Engineer: The target is Nodulation protein D 1 from Polyangia, possibly a single domain of it: MTRARALWFPIRWGILRTPLNRGHFVCLFDPRHVRLGARPSKRTYLAQEHVIVSYNGDLRGTVEDRLGVERRVRCSVASFSAIGAIVDGSQLVATLPDVFAAQLVRQRPHLRSAPFPFAHPAGGMDLLWPAALDGDDACAFVRAAIIDIAKQRSSV

The starting binder is a nanobody, numbered sequentially rather than by an antibody scheme: QVQLVESGGGLVQAGGSLRLSCAASGRTSSLLSVGWFRQAQGKEREFVATIAVRSGVTYYTNSVKGRFTISRDDATNTVYLQMNSLKPEDTAIYYCAAELSGSDSDDFTAKAYQYWGQGTQVTVSS

Where does it sit?

Analyst: Mainly on target residues His33 to Glu49, a loop running into a short helix, with Arg72 and Gln91 nearby. The binder's CDR1 and CDR2 meet the helix around Ala47, while CDR3 gathers around target Arg43, which forms a salt bridge with binder Glu99. All structures and binding outcomes here are computed predictions, and none has been measured.

Engineer: Each mutant is made from the best design so far, the incumbent, and compared with it. Take R54K in CDR2. Arg54 hydrogen-bonds to the backbone of target His33 and rests against Gln91. Would lysine strengthen the predicted grip?

Analyst: No, predicted binding stays roughly where it was, and the incumbent stays. Lys54 keeps the His33 bond but loses the Gln91 contact. Another long, positive side chain apparently does much the same job.

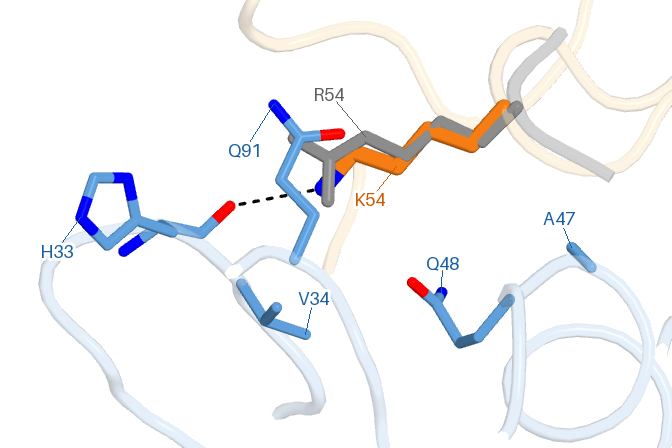
R54K near target His33 and Gln91, with the old side chain gray, the new one orange and target residues blue. Each close-up shows one of several predicted models, with close polar atoms joined by dashes; the text follows the consensus of the predictions, so the two can differ.

Engineer: Next come S33T, S105I and D107I. All three original residues graze target Arg43, and Ser105 also brushes Ser41. Will the target be bound less tightly in the model?

Analyst: Yes, far less tightly, and no reliable pose emerges. Two isoleucines may suit this polar patch poorly, but the three effects can't be separated.

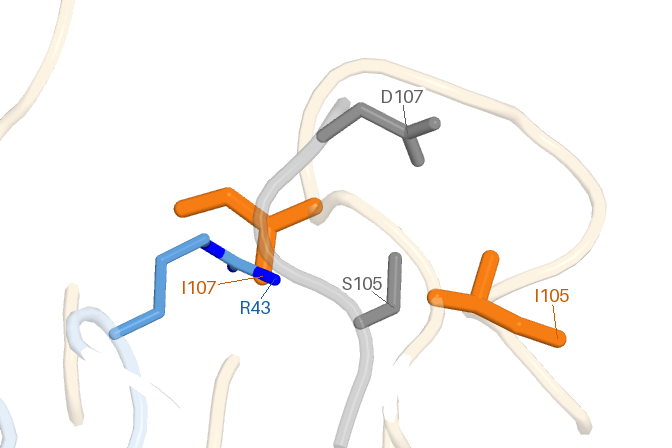
S105I and D107I beside target Arg43, overlaid on the incumbent's pose.

Engineer: Summarise the predicted consequence of D107Y alone, at that same light contact with target Arg43.

Analyst: Greatly reduced binding, with no dependable placement. Aspartate may offer useful charge near the arginine, or help shape CDR3, in a way a bulky neutral ring cannot.

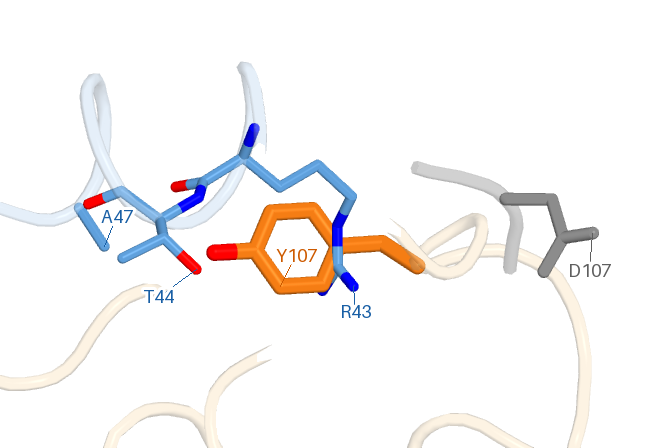
D107Y near target Arg43, Thr44 and Ala47, overlaid on the incumbent's pose.

Engineer: Would T50S with R54Y tighten the modelled grip? Thr50 lightly meets target Arg43, and Arg54 reaches His33 and Gln91.

Analyst: No, it weakens sharply, and the pose is uncertain. Tyrosine lacks the charge and flexibility that arginine and lysine share, which may matter, though T50S could contribute.

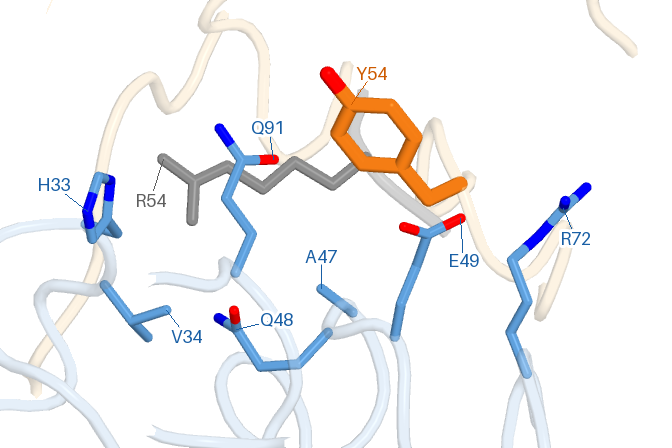
R54Y among target His33, Val34 and Gln91.

Engineer: Binder Leu32 in CDR1 lies against target Thr44 and Ala47. Is looser binding expected if L32F is combined with R54E, at the His33 contact?

Analyst: Yes, looser, with no trustworthy pose. Glutamate reverses the charge and cannot donate a hydrogen bond to a backbone carbonyl, while phenylalanine may crowd the helix. Either could be responsible.

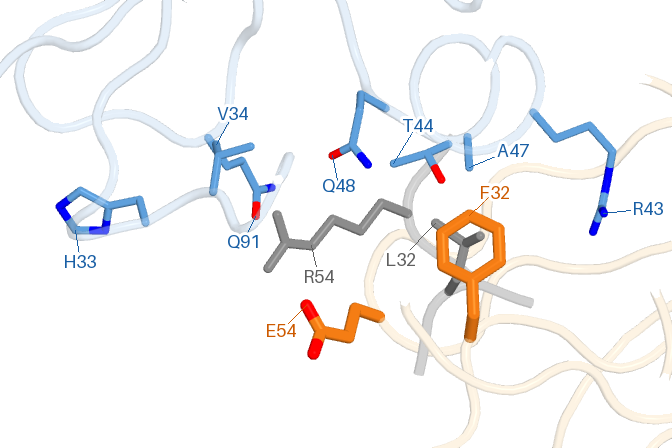
L32F and R54E near target Thr44, Ala47 and His33.

Engineer: What is the predicted effect of S33T with S55R? Ser33 skims target Arg43. Ser55 hydrogen-bonds to Leu46, Ala47 and Arg72, and nestles against Ala47, Gln48 and Arg72.

Analyst: Much weaker binding, without a settled pose. Serine sits so close to the target backbone that arginine probably has no room, and it would bring positive charge beside target Arg72. S33T may share the blame.

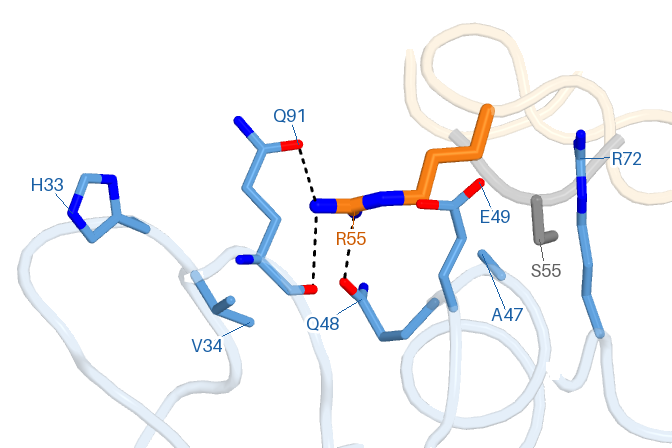
S55R near target Ala47, Gln48 and Arg72.

Engineer: Would Y59L and G102Y improve predicted binding? Tyr59 has only a glancing contact with target Leu46, as does Gly102 with Arg35.

Analyst: No, it falls steeply, and the binder can't be placed reliably. Glycine may let CDR3 approach the target loop more closely than tyrosine can, although losing the ring at 59 could also cost something.

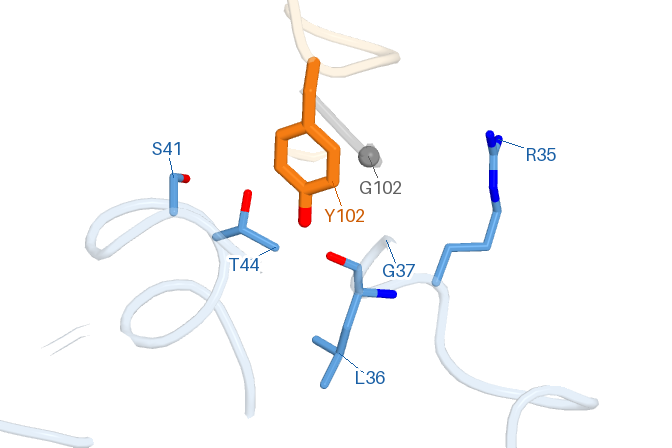
G102Y near target Arg35, Leu36 and Gly37, overlaid on the incumbent's pose.

Engineer: Ala52 sits against target Ala47, and Gly56 just reaches Arg72. Does the predicted hold loosen with A52I and G56L?

Analyst: Yes, considerably, and no convincing pose remains. Both add bulk to CDR2, so crowding against the helix or a distorted turn is plausible.

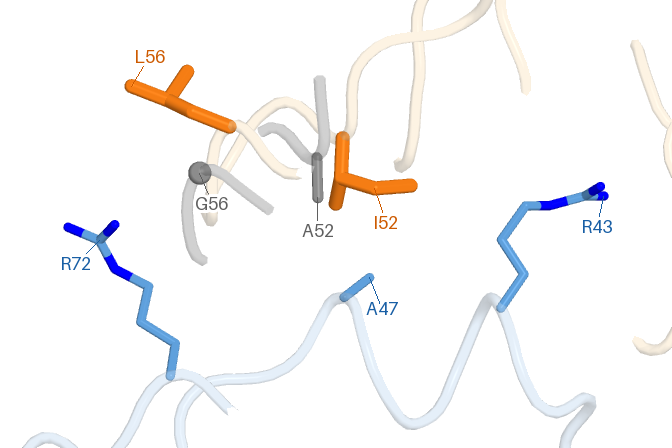
A52I and G56L near target Ala47 and Arg72.

Engineer: Sum up the prediction for S55M, V57I and D104Q. Ser55 has its bonds to target Leu46, Ala47 and Arg72, Val57 grazes Leu46, and Asp104 brushes Arg39 and Ser41.

Analyst: Strongly reduced binding, with the pose unresolved. Methionine lacks serine's hydroxyl and needs more space, and glutamine removes a negative charge near target Arg39. No single cause is isolated.

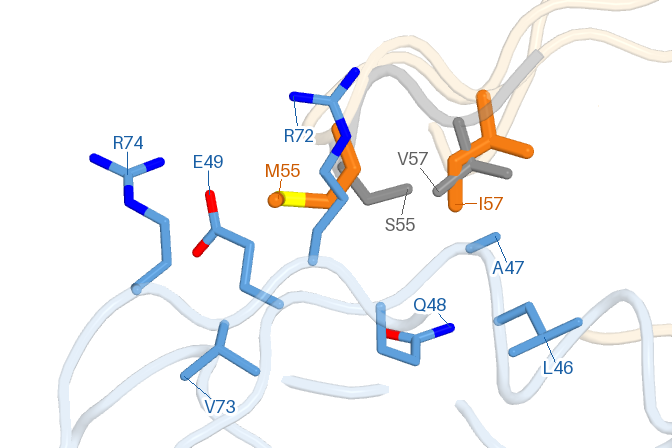
S55M and V57I near target Leu46, Ala47 and Arg72.

Engineer: Would R54A alone, trimming the side chain that reaches target His33 and Gln91, strengthen the computed grip?

Analyst: No, it weakens it and leaves the pose in doubt. Alanine can't make the His33 bond. Alongside the lysine, tyrosine and glutamate mutants, this suggests that position 54 needs a long, positive hydrogen-bond donor.

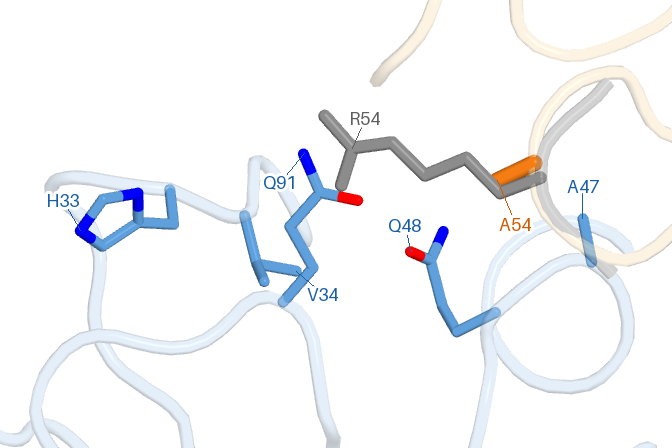
R54A near target His33 and Gln91.

Engineer: In CDR3, Ser101 leans on target Arg35, and Tyr113 hydrogen-bonds to Arg43. Will S101Q with Y113F be predicted to bind less tightly?

Analyst: No, far more tightly, and this mutant becomes the incumbent. Gln101 only skims target Arg35 and Gln48, and Phe113 loses the hydrogen bond, just grazing Arg43. The new bonds appear elsewhere: binder Gly102 pairs backbone to backbone with target Arg35, and the Ser105 backbone bonds to Arg43. CDR3 seems to seat better, though neither substitution can be credited alone.

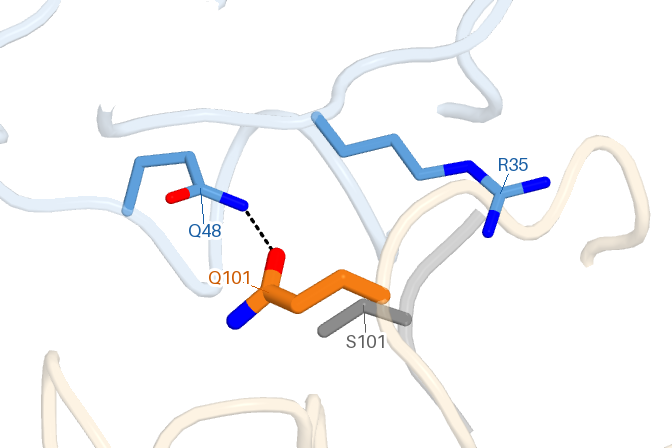
S101Q beside target Arg35 and Gln48.

Engineer: How does the prediction come out for S55R, G56L and G102A on that incumbent? Ser55 still bonds to target Leu46, Ala47 and Arg72, Gly56 has no stable contact, and Gly102 has its backbone bond to Arg35.

Analyst: Binding is much reduced, with no credible pose. Every mutant that enlarges one of these three residues has fared badly, which suggests tight spaces or demanding backbone shapes, though each carries other substitutions too.

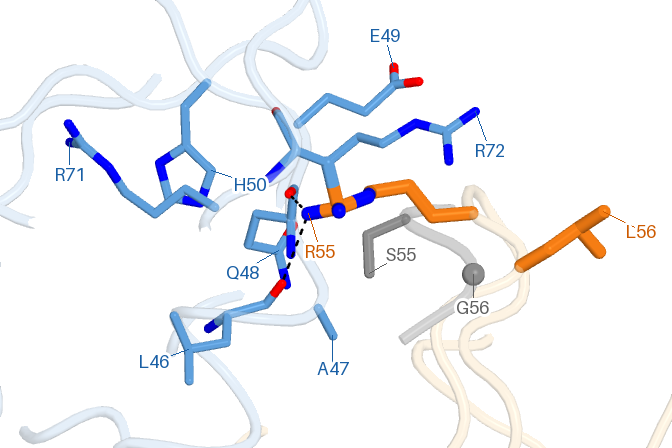
S55R and G56L near target Leu46, Ala47 and Arg72.

Engineer: Would L32G, S105G and F108N firm up the modelled grip? Leu32 lies on target Thr44 and Ala47, while Ser105 bonds to Arg43 through its backbone and Phe108 rests against that arginine.

Analyst: No, it weakens greatly. Gly32 and Asn108 make no lasting contact, and Gly105 merely brushes target Arg39 and Ser41. Binder Thr50 gains contact with target Arg43, and Asp104 touches and bonds to Ala38, but Ser55 loses its bonds to Leu46 and Ala47. Removing two hydrophobic supports may let the binder shift off the helix.

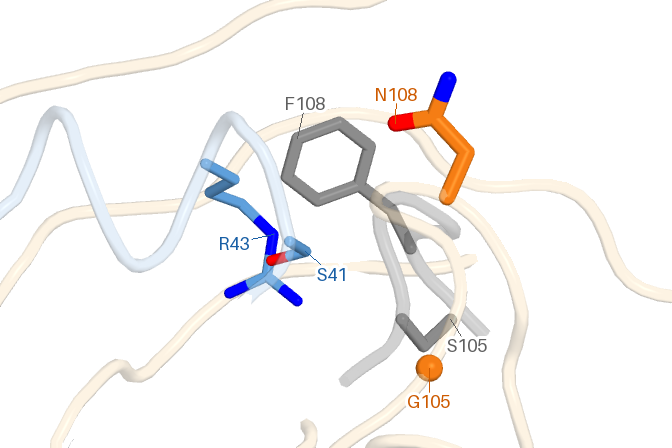
S105G and F108N near target Ser41 and Arg43.

Engineer: Asp104 only just reaches target Arg39 and Ser41. Is a looser hold predicted after D104E?

Analyst: No, a tighter one, giving a new incumbent. Glu104 lies against target Gly37 and Arg39 and hydrogen-bonds to the backbone of Ala38 and Arg39. The charge is unchanged, so the extra methylene probably supplies the reach the carboxylate needs.

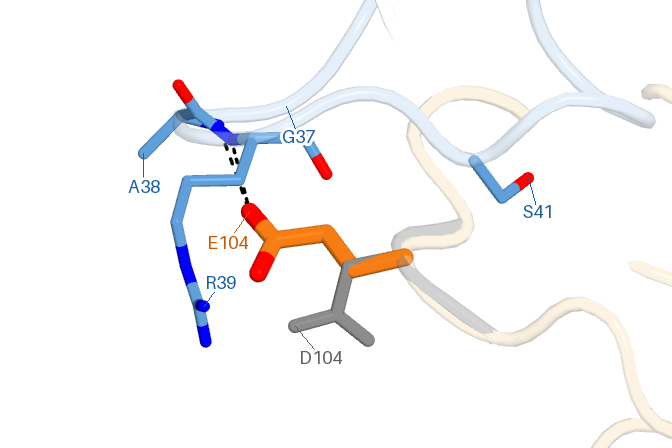
D104E beside target Gly37, Ala38, Arg39 and Ser41.

Engineer: Summarise the predicted consequence of V53S, F108L and A112E. Phe108 rests on target Arg43, and the other two have no persistent contact.

Analyst: Enhanced binding, and all three are carried forward. Leu108 still lies against Arg43, so an aromatic ring appears unnecessary there. Ser53 and Glu112 stay clear of the target, and the contacts don't explain the gain.

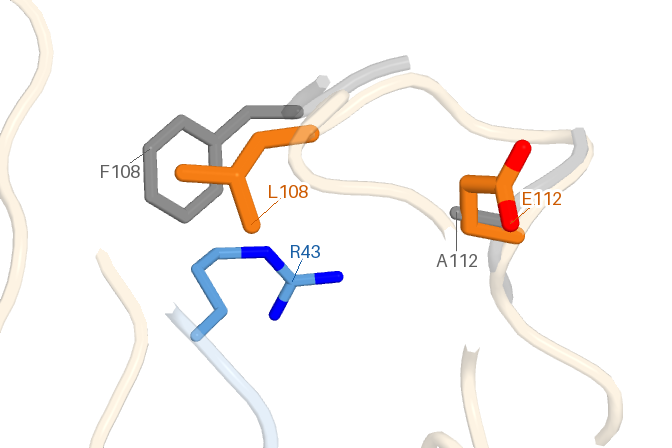
F108L and A112E, shown with target Arg43.

Engineer: Glu104 contacts target Gly37 and Arg39 and bonds to the loop's backbone. Would E104I strengthen the predicted grip?

Analyst: No, it weakens it, so glutamate stays. Ile104 still touches Arg39 but loses the Gly37 contact and both hydrogen bonds. A new backbone bond between binder Ser103 and target Ser41 apparently doesn't compensate. Together with the aspartate result, this points to a need for both reach and a hydrogen-bond acceptor.

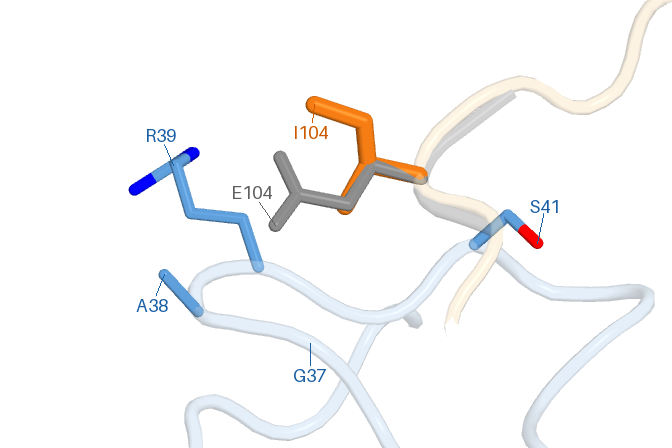
E104I beside target Gly37, Ala38 and Arg39.

Engineer: In the incumbent, Gln101 now hydrogen-bonds to target Gln48 and, through its backbone, to Arg35. The Ser105 backbone bonds to Ser41 and Arg43. Will Q101L with S105M bind less tightly in the model?

Analyst: Yes, much less tightly, and the incumbent stands. Leu101 and Met105 only graze those same partners. Leucine cannot replace the amide's hydrogen bond, and the loss of backbone bonds suggests that the loop shifts, through either substitution or both.

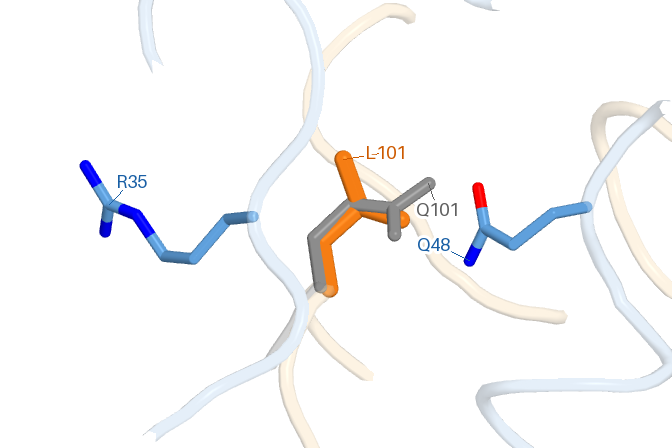
Q101L beside target Arg35 and Gln48.

Engineer: Which design comes out best overall?

Analyst: The one carrying V53S, S101Q, D104E, F108L, A112E and Y113F. It is predicted to bind far better than the start, with a confidently modelled interface. Its sequence is: QVQLVESGGGLVQAGGSLRLSCAASGRTSSLLSVGWFRQAQGKEREFVATIASRSGVTYYTNSVKGRFTISRDDATNTVYLQMNSLKPEDTAIYYCAAELQGSESDDLTAKEFQYWGQGTQVTVSS

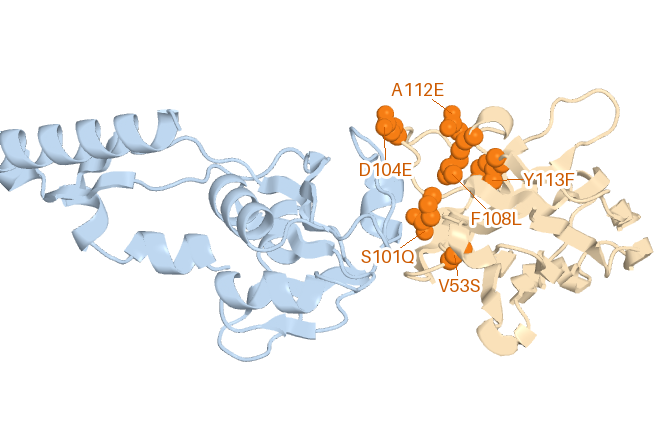
The final complex, with the target pale blue, the binder pale orange and side chains that differ from the start as orange spheres.

Engineer: What does this target want from a binder?

Analyst: The predictions favor a polar CDR3 that hydrogen-bonds along target Arg35 to Thr44, often through backbone atoms. That means glutamine at binder position 101, glycine at 102, serines at 103 and 105, and glutamate at 104 to reach the backbone of target Ala38 and Arg39. Target Arg43 is the hub, met by the binder's acidic Glu99, Asp106 and Asp107, with Tyr59 and a hydrophobic residue at 108 lying against it. The hydroxyl at 113 appears dispensable.

At the target's helix, they favor keeping binder Leu32 and the small Ala52, Ser55 and Gly56, with arginine or lysine at 54 for the backbone of target His33. They disfavor added bulk in that part of CDR2, stripping away the hydrophobic supports, and hydrophobic replacements in CDR3's polar stretch. The evidence is most direct at 54, 104 and 107, where single substitutions are compared, and elsewhere it rests on combined changes or modelled contacts.